# Mutating an antibody against a TfoX/Sxy family protein

The target is a TfoX/Sxy family protein from an Anaerolineales bacterium, possibly just one domain of it: MALDEMYRNEVMGQLELVLPDVHDRKMFGGLGIYSETWFFALITSGNVLHFKVDDSSRAEYEARGMPRFEHMSYYRVPDEVLGDLEQLRGWAETAVSVAKRSRKKGK

The starting binder is an antibody Fv with heavy and light variable domains: VH: QVQLVQSGAEVKKPGSSVKVSCKASGGTLNDYLISWVRQAPGQGLEWMGGIVPYVPFINYAQKFQGRVTITADESTSTAYMELSSLRSEDTAVYYCARSEDETESPEFWGQGTLVTVSS VL: DIVMTQSPDSLAVSLGERATINCKSSQSLYDSVTKKNKLAWYQQKPGQPPKLLIYWASYRASGVPDRFSGSGSGTDFTLTISSLQAEDVAVYYCQQAVQSPYTFGQGTKVEIK

Predicted structure:
Amino acid sequence: MALDEMYRNEVMGQLELVLPDVHDRKMFGGLGIYSETWFFALITSGNVLHFKVDDSSRAEYEARGMPRFEHMSYYRVPDEVLGDLEQLRGWAETAVSVAKRSRKKGK
Amino acid sequence: QVQLVQSGAEVKKPGSSVKVSCKASGGTLNDYLISWVRQAPGQGLEWMGGIVPYVPFINYAQKFQGRVTITADESTSTAYMELSSLRSEDTAVYYCARSEDETESPEFWGQGTLVTVSS
Amino acid sequence: DIVMTQSPDSLAVSLGERATINCKSSQSLYDSVTKKNKLAWYQQKPGQPPKLLIYWASYRASGVPDRFSGSGSGTDFTLTISSLQAEDVAVYYCQQAVQSPYTFGQGTKVEIK
């Protein structure tokens, strides 16, 4: 399945409402997503949005049965979060915070 | 202009592992796509996997899934590729290469690292 | 995986004449998000790494001579060397960059006739 332009546009449009300076890059057939310089999310070639997760946020994803993307600490964003801008803001801001912490420690 | 300098040639026995390094000088690896491509003697090019370093976002060709590990170290501007459970058919020149994000087509290539796997 | 098939496997062309190499992909290389055909061409000489010639099917990389041009879209692509020079003797590879694994064609060897 290929990345769907309509899905990409919908997701990016919602993220732009809740985070500063949101932009994307095509990567590996999917999409990498940034807020400012922080890579916090990805869309798979199967058209599934994932957010970056660490120990501080993992429990909320696991409690909802959201799967991890392959070998990386990115988890599927629940459909209920995508349908609610206030929830999306909170989850997206948390993912950006995770990205910032990971960058500082990933050396 | 960035230069990618790879570690030297290695001779390995079947069943062992090899780790090849790729250091950027005159530039950075940050927010670029770094690919690992190999070429067996007299053969074509084979994409093994890639990384957007320091994020990281990593992707492996399914053929190498479970045997290959790609990493990067920001403090030294170095990417690494480790291949385990080596077999004779893994004898090849291993290249790292950097792509501009928008093209995903490697413009800057390392000099290559010959890995020979023999008993 | 996207299969990339080049033709011919080898090609002999007289100095100053046109060389044409074809690359066919098993599925479209058009990326609807970037609006580009994600196809690249590389030149490789013995003992050297590949050198990028063309990206996005038809854009020349920096420092690549005008005699190299790329064309095509979708699944069918062509590299043309309008006037073959002695230094153009090499193996040429196409590569798709639309989805991983970023597969290469099998290569086309170009020689002086």
């Amino acid at each position: 399945m290929a990345l769907d332009e309509m899905y990409r546009n919908e997701v990016m449009g919602q993220l732009e409402l809740v985070l500063p300076d949101v932009h994307d890059r095509k990567m590996f057939g999917g999409l990498g997503i940034y807020s400012e310089t922080w890579f916090f999310a990805l869309i798979t070639s199967g058209n599934v949005l994932h957010f970056k997760v660490d120990d501080s946020s993992r429990a909320e994803y696991e409690a909802r049965g959201m799967p991890r993307f392959e070998h990386m600490s990115y988890y599927r964003v629940p459909d209920e979060v995508l349908g609610d801008l206030e929830q999306l803001r909170g989850w997206a801001e948390t993912a950006v915070s995770v990205a910032k912490r990971s960058r500082k420690k990933g050396k | 202009q960035v230069q990618l300098v790879q570690s030297g040639a290695e001779v390995k026995k079947p069943g062992s592992s090899v780790k090849v390094s790729c250091k950027a000088s005159g530039g950075t690896l940050n927010d670029y796509l770094i690919s690992w491509v190999r070429q067996a003697p007299g053969q074509g090019l084979e994409w093994m996997g890639g990384i957007v370093p320091y994020v990281p976002f990593i992707n492996y060709a399914q053929k190498f899934q479970g045997r290959v590990t790609i990493t990067a170290d920001e403090s030294t501007s170095t990417a690494y590729m480790e291949l385990s459970s080596l077999r004779s058919e893994d004898t090849a020149v291993y290249y790292c290469a950097r792509s501009e994000d928008e093209t995903e087509s490697p413009e800057f290539w390392g000099q290559g690292t010959l890995v020979t796997v023999s008993s | 995986d996207i299969v990339m098939t080049q033709s011919p496997d080898s090609l002999a062309v007289s100095l100053g004449e046109r060389a044409t190499i074809n690359c066919k992909s098993s599925q479209s290389l058009y990326d609807s998000v970037t609006k580009k055909n994600k196809l690249a061409w590389y030149q490789q000489k013995p003992g050297q790494p590949p050198k990028l010639l063309i990206y996005w099917a038809s854009y020349r990389a920096s420092g690549v001579p005008d005699r190299f041009s790329g064309s095509g879209s979708g699944t069918d692509f062509t590299l043309t060397i309008s006037s073959l020079q002695a230094e153009d003797v090499a193996v040429y590879y196409c590569q798709q960059a639309v989805q991983s694994p970023y597969t290469f064609g099998q290569g086309t060897k170009v020689e002086i006739k």

The site spans the target's N-terminal residues, the strand from Arg25 to Met27, the following loop bearing Phe28 and Gly29, and a largely hydrophobic patch including Phe39, Leu42, Phe69 and Met72. Numbering runs sequentially along each chain, and antibody residues are labelled heavy or light.

All structures are computed, and every verdict on binding comes from a prediction, not a measurement. Each mutant is compared with the reference, the best design so far.

## Light Ser100→Lys and Tyr102→Leu

Both CDR-L3 residues pack against target Phe28 and hydrogen-bond to its backbone. What happens with lysine and leucine in their places?

The mutant is predicted to impair binding severely, and no reliable complex emerges. A long charged chain may crowd Phe28, or the aromatic ring may be missed; the pair cannot be separated.

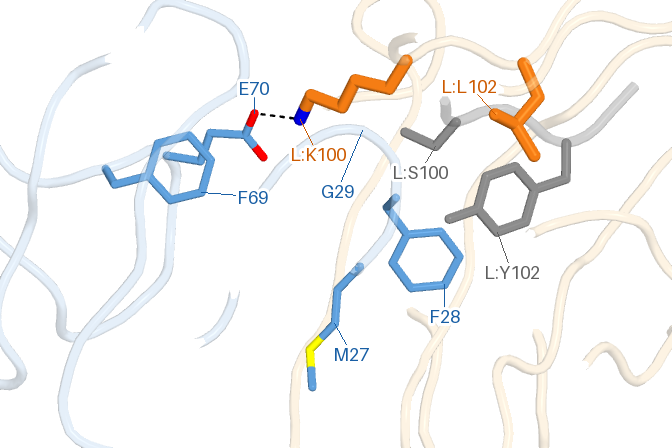
Light Ser100→Lys and Tyr102→Leu near target Phe28 and Gly29, with old side chains gray, new ones orange and target residues blue. Each close-up shows one of several predicted models, with close polar atoms joined by dashes; the text goes by what most predictions agree on, which may be fewer bonds.

## Heavy Val55→Asp and Glu104→Tyr

Heavy Val55 rests on target Phe39, while heavy Glu104 hydrogen-bonds to the backbone of target Phe28. How do aspartate and tyrosine compare?

The predicted effect is strongly negative, and the pose becomes uncertain. Burying a carboxylate against a phenyl ring is usually costly, and tyrosine may not reproduce glutamate's bond.

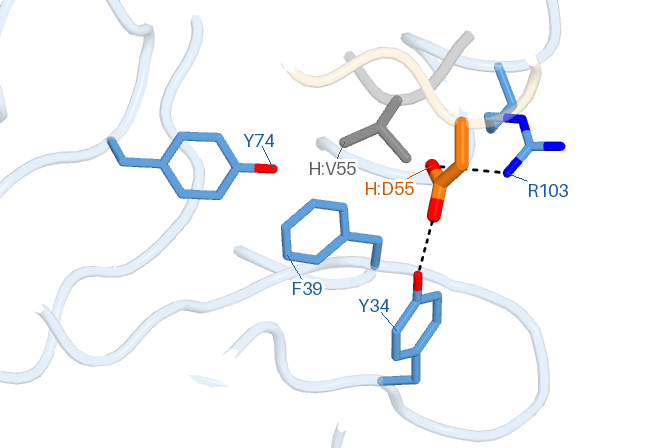
Heavy Val55→Asp with target Tyr34, Phe39, Tyr74 and Arg103.

## Heavy Tyr54→Lys and light Gln99→Ala

Heavy Tyr54 grazes target Arg103, and light Gln99 brushes target Phe28 and Gly29. Does replacing them matter?

The mutant scores level with the reference, which stays. Heavy Lys54 makes a backbone hydrogen bond to Arg103, and light Ala99 only skims Gly29. Neither original side chain seems essential.

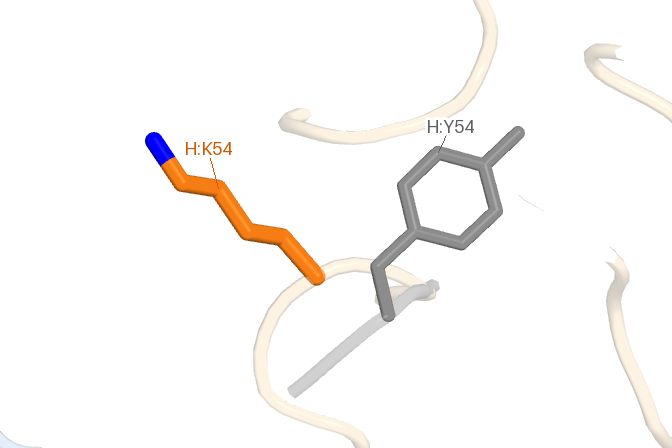
Heavy Tyr54→Lys, with the old binder laid onto the new pose and no target residue near enough to draw.

## Heavy Gly50→Ala

Heavy Gly50, in CDR-H2, makes only faint contact with target Phe28. What does an added methyl group do?

It is predicted to impair binding, although alanine now packs on the ring. Glycine probably leaves room that Phe28 needs, so an extra contact can mean crowding.

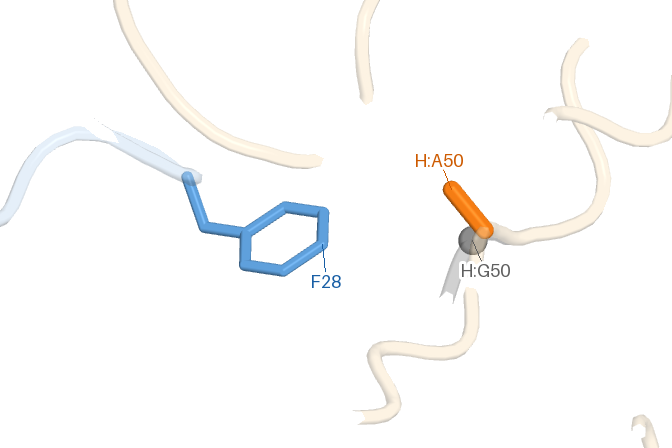
Heavy Gly50→Ala beside target Phe28.

## Heavy Asp31→Leu and Tyr54→Asn

Heavy Asp31 has a backbone hydrogen bond to target Arg25, and heavy Tyr54 lies loosely by target Arg103. Where do leucine and asparagine take the design?

It scores far below the reference. Leucine keeps the bond and packs on target Tyr34 and Phe39, while asparagine makes a backbone bond to target Lys52. However, heavy Phe57 leaves Phe39, and heavy Glu74 loses its salt bridge to Arg103. These shifts, or removing an acid near Arg25, may outweigh the gains.

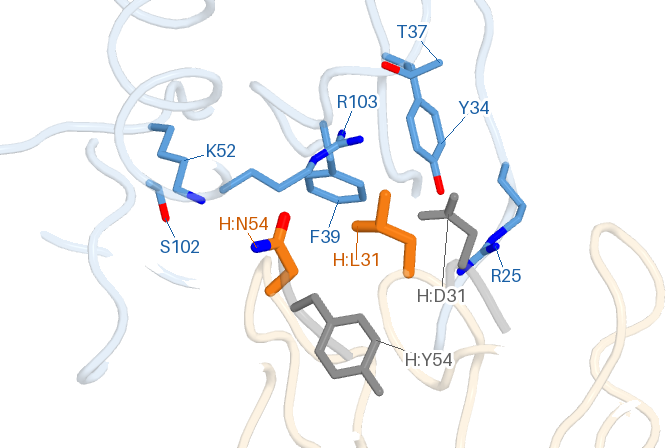
Heavy Asp31→Leu and Tyr54→Asn with target Arg25, Tyr34, Phe39, Lys52 and Arg103.

## Heavy Val52→Thr and light Tyr102→Arg

Heavy Val52 lies against target Met27, and light Tyr102 against target Phe28. How do these contacts respond to threonine and arginine?

The predicted effect is large and negative, with no dependable pose. Both mutations make a hydrophobic contact more polar, so either could be responsible.

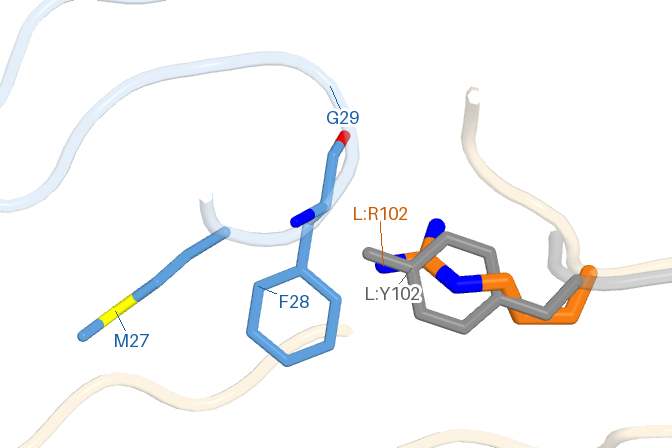
Light Tyr102→Arg, laid onto the reference pose, with target Met27, Phe28 and Gly29.

## Light Asp31→Ser

In CDR-L1, light Asp31 forms a salt bridge with target Lys26. Can serine stand in?

This mutant scores below the reference. Serine, shorter and neutral, hardly reaches the lysine. With only one mutation involved, the lost charge pairing is the likely cause.

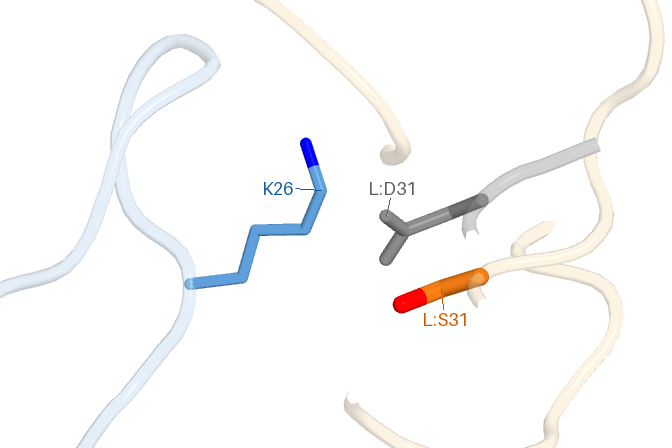
Light Asp31→Ser beside target Lys26.

## Light Gln99→Glu and Tyr102→Phe

Light Gln99 sits at the edge of the target's Phe28 loop, and light Tyr102 both packs on and hydrogen-bonds to Phe28. What follows from adding a charge and removing a hydroxyl?

The pair is predicted to improve binding and becomes the reference. Glutamate bonds to the backbone of target Met1, while phenylalanine keeps the packing without the hydrogen bond. Heavy Val52 also reaches Phe28, and light Ser32 bonds to the backbone of target Glu5. Phenylalanine may suit the hydrophobic enclosure, though neither mutation is tested alone here.

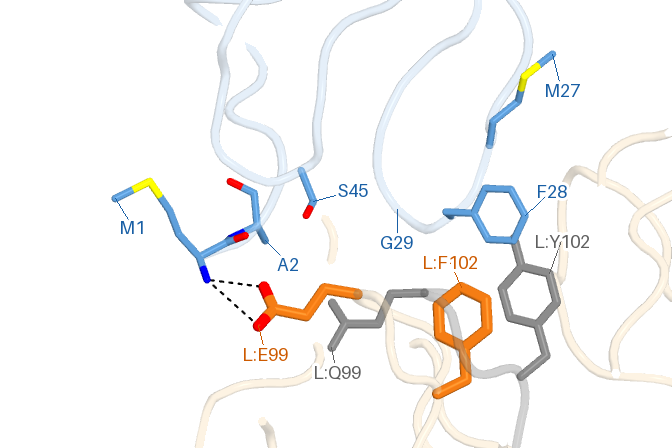
Light Gln99→Glu and Tyr102→Phe with target Met1, Phe28 and Gly29.

## Heavy Tyr32→Phe and Ile51→Met

Heavy Tyr32 is in glancing contact with target Arg25, as is heavy Ile51 with target Phe28. What comes of these conservative swaps?

The predicted effect is negative. Both new residues remain marginal, but heavy Asp101 loses its salt bridge to Arg25 and heavy Val52 slips off Phe28. The mutations may act indirectly, by shifting the loops.

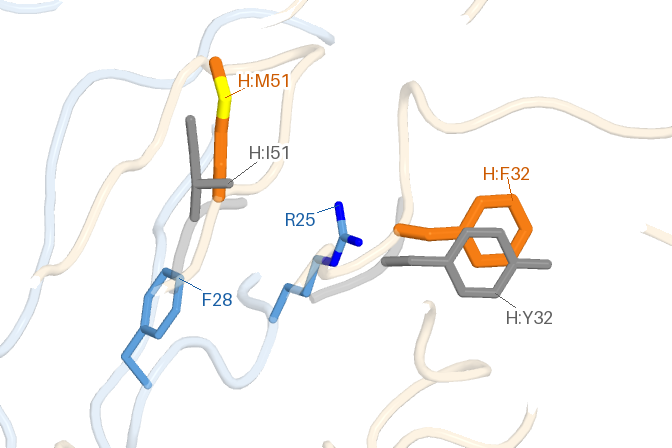
Heavy Tyr32→Phe and Ile51→Met with target Arg25 and Phe28.

## Heavy Asn59→His and Glu104→Gln

Heavy Asn59 packs against the ring of target Phe28, and heavy Glu104 bonds to its backbone. How do histidine and glutamine fare?

They score far below the reference, leaving the binder's placement unclear. Histidine may be too bulky, and glutamine accepts hydrogen bonds less strongly than glutamate. Both heavy Glu104 replacements come with a second mutation, so its importance remains an inference.

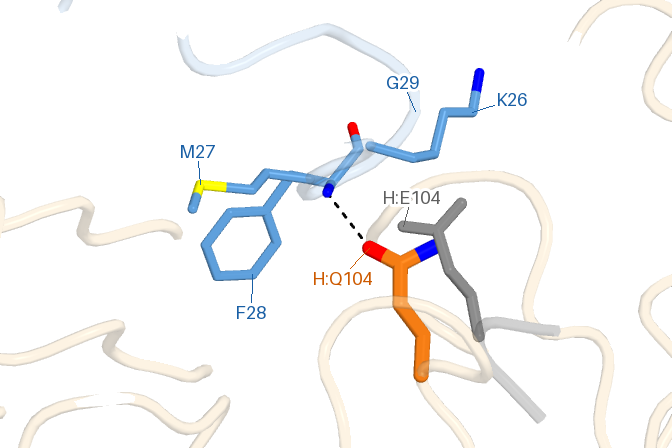
Heavy Glu104→Gln with target Lys26, Met27, Phe28 and Gly29.

## Light Ser32→Gly and Val98→Pro

Light Ser32 hydrogen-bonds to the backbone of target Glu5, and light Val98 brushes target Ala2 and Gly29. What do glycine and proline bring?

The mutant is predicted to impair binding. Glycine loses the bond, and proline merely grazes target Lys26 and Gly29. The missing bond or altered loop geometry could explain this.

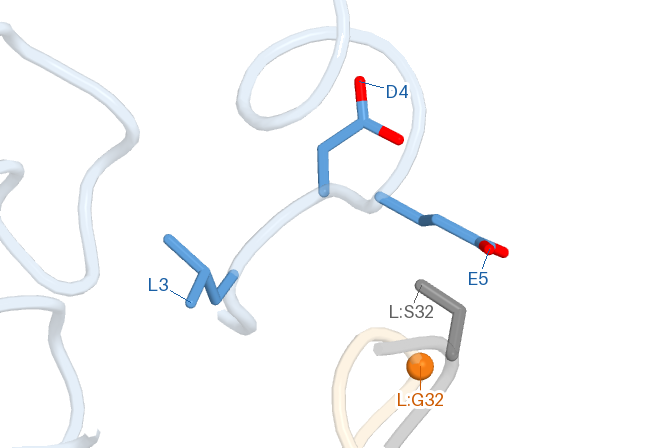
Light Ser32→Gly with target Leu3, Asp4 and Glu5.

## Heavy Gly50→Arg and light Val98→Thr

Heavy Gly50 borders target Phe28, and light Val98 lies loosely by target Ala2. What is the effect of arginine and threonine?

It is predicted to be strongly negative, and no trustworthy pose results. Since even alanine is unfavorable at heavy position 50, arginine is the likelier cause, though threonine may contribute.

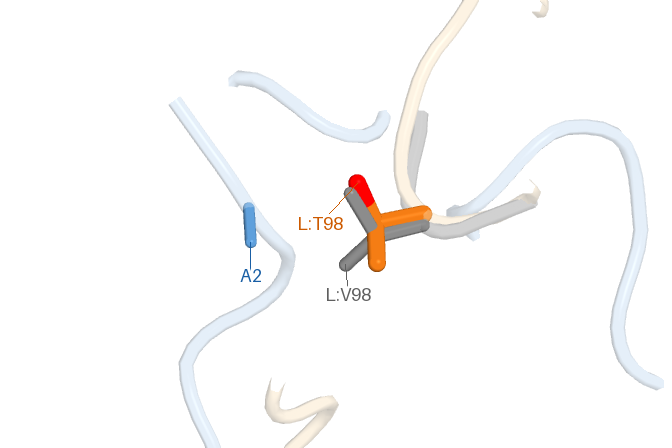
Light Val98→Thr, laid onto the reference pose, near target Ala2.

## Light Thr34→Ile

Light Thr34 packs against target Lys26. Does a more hydrophobic neighbor make a difference?

Predicted binding is essentially unchanged, and the reference stays. Isoleucine packs on the same lysine, so extra hydrocarbon apparently offers little here.

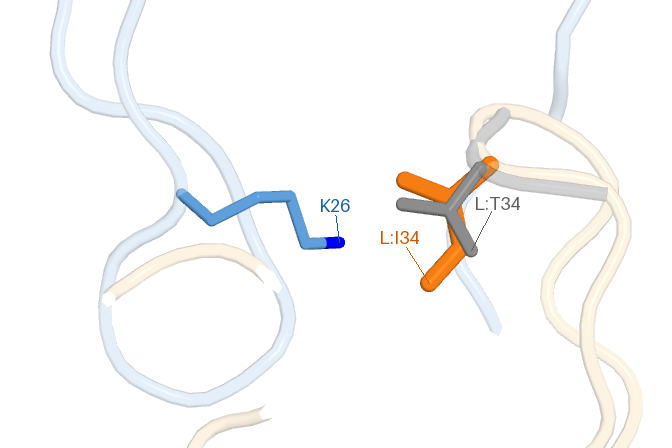
Light Thr34→Ile beside target Lys26.

## Heavy Ile58→Thr

Heavy Ile58, in CDR-H2, leans on target His71. How does a smaller, polar side chain compare?

The mutant scores above the reference and replaces it. Threonine hydrogen-bonds to His71 through both backbone and side chain, and heavy Phe57 gains packing on target Tyr74, although light Glu99 lets go of target Met1. The polar histidine seems to prefer a hydrogen-bonding partner.

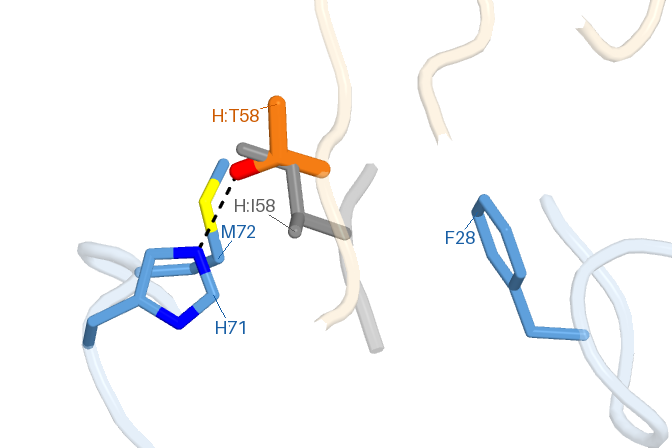
Heavy Ile58→Thr with target Phe28, His71 and Met72.

## Heavy Ile34→Val and light Thr34→Asp

Heavy Ile34 has no lasting target contact, while light Thr34 rests on target Lys26. What happens when the first shrinks and the second becomes acidic?

The predicted effect is positive, and both mutations enter the reference. Aspartate forms a salt bridge with Lys26, while valine stays off the target. Heavy Glu104 adds a bond to the backbone of target Gly29, and light Glu99 regains target Met1. The salt bridge is the most direct explanation, but valine could help indirectly.

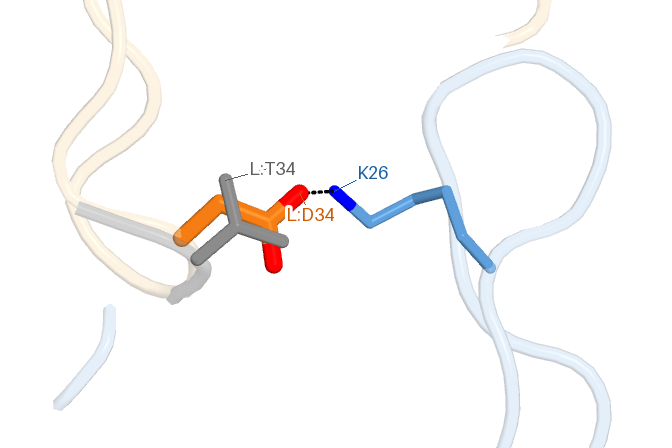
Light Thr34→Asp beside target Lys26.

## Light Glu99→Ala

Light Glu99 hydrogen-bonds to the backbone of target Met1. How much does that bond count?

The mutant scores about the same, so the reference keeps glutamate. Alanine only brushes target Phe28 and Ser45. The bond appears dispensable, suggesting that light Tyr102→Phe drove the earlier paired gain, although the background has since changed.

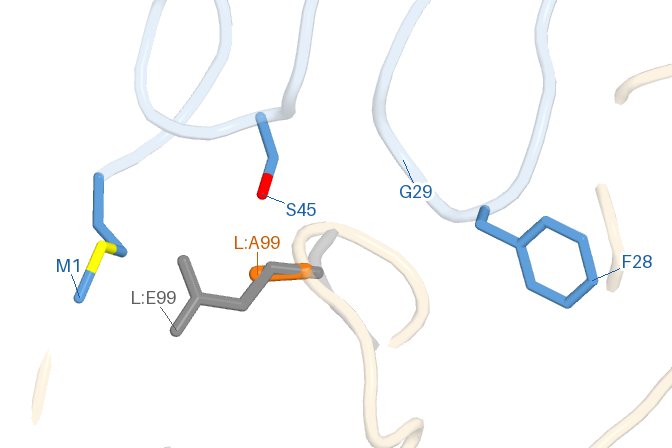
Light Glu99→Ala with target Met1, Phe28, Gly29 and Ser45.

## The resulting design

The best design carries heavy Ile34→Val and Ile58→Thr, with light Thr34→Asp, Gln99→Glu and Tyr102→Phe. It scores far above the start, and its interface is modelled with confidence.

Its sequence is: VH: QVQLVQSGAEVKKPGSSVKVSCKASGGTLNDYLVSWVRQAPGQGLEWMGGIVPYVPFTNYAQKFQGRVTITADESTSTAYMELSSLRSEDTAVYYCARSEDETESPEFWGQGTLVTVSS VL: DIVMTQSPDSLAVSLGERATINCKSSQSLYDSVDKKNKLAWYQQKPGQPPKLLIYWASYRASGVPDRFSGSGSGTDFTLTISSLQAEDVAVYYCQQAVESPFTFGQGTKVEIK

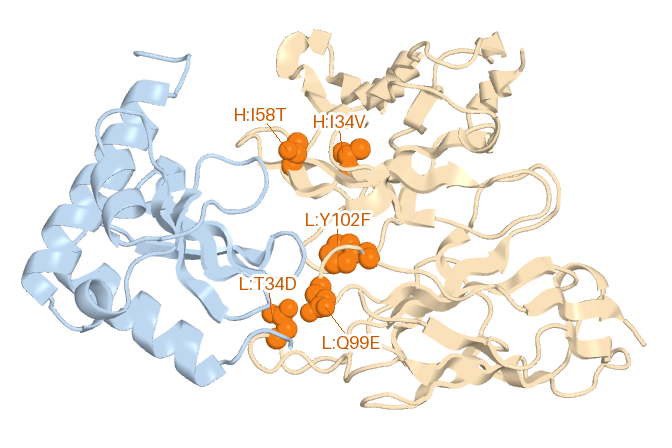
The whole final complex, with the target pale blue, the binder pale orange and mutated side chains as orange spheres.

## What this target wants

The predictions favor a snug, mostly hydrophobic enclosure for target Phe28, formed by heavy Leu33, Trp47, Val52, Phe57 and Asn59 with light Ser100 and Phe102. Glycine at heavy position 50 appears to leave the necessary room. Heavy Phe57 and Val55 cover the neighboring patch around target Phe39, although Phe57 itself is never mutated.

Around this core, they favor matched polar partners: aspartates at light 31 and 34 for target Lys26, and threonine at heavy 58 for target His71. With less direct support, they favor an acid at heavy 31 for target Arg25, glutamate at heavy 104 for the backbone of target Phe28 and Gly29, and serine at light 32 for the target's N-terminal backbone. Light position 99 is tolerant.

They argue against added bulk or charge around Phe28, polar replacements at the hydrophobic contacts, and removing an acid from Lys26. The first two warnings rest largely on paired mutations, and all of this awaits experimental testing.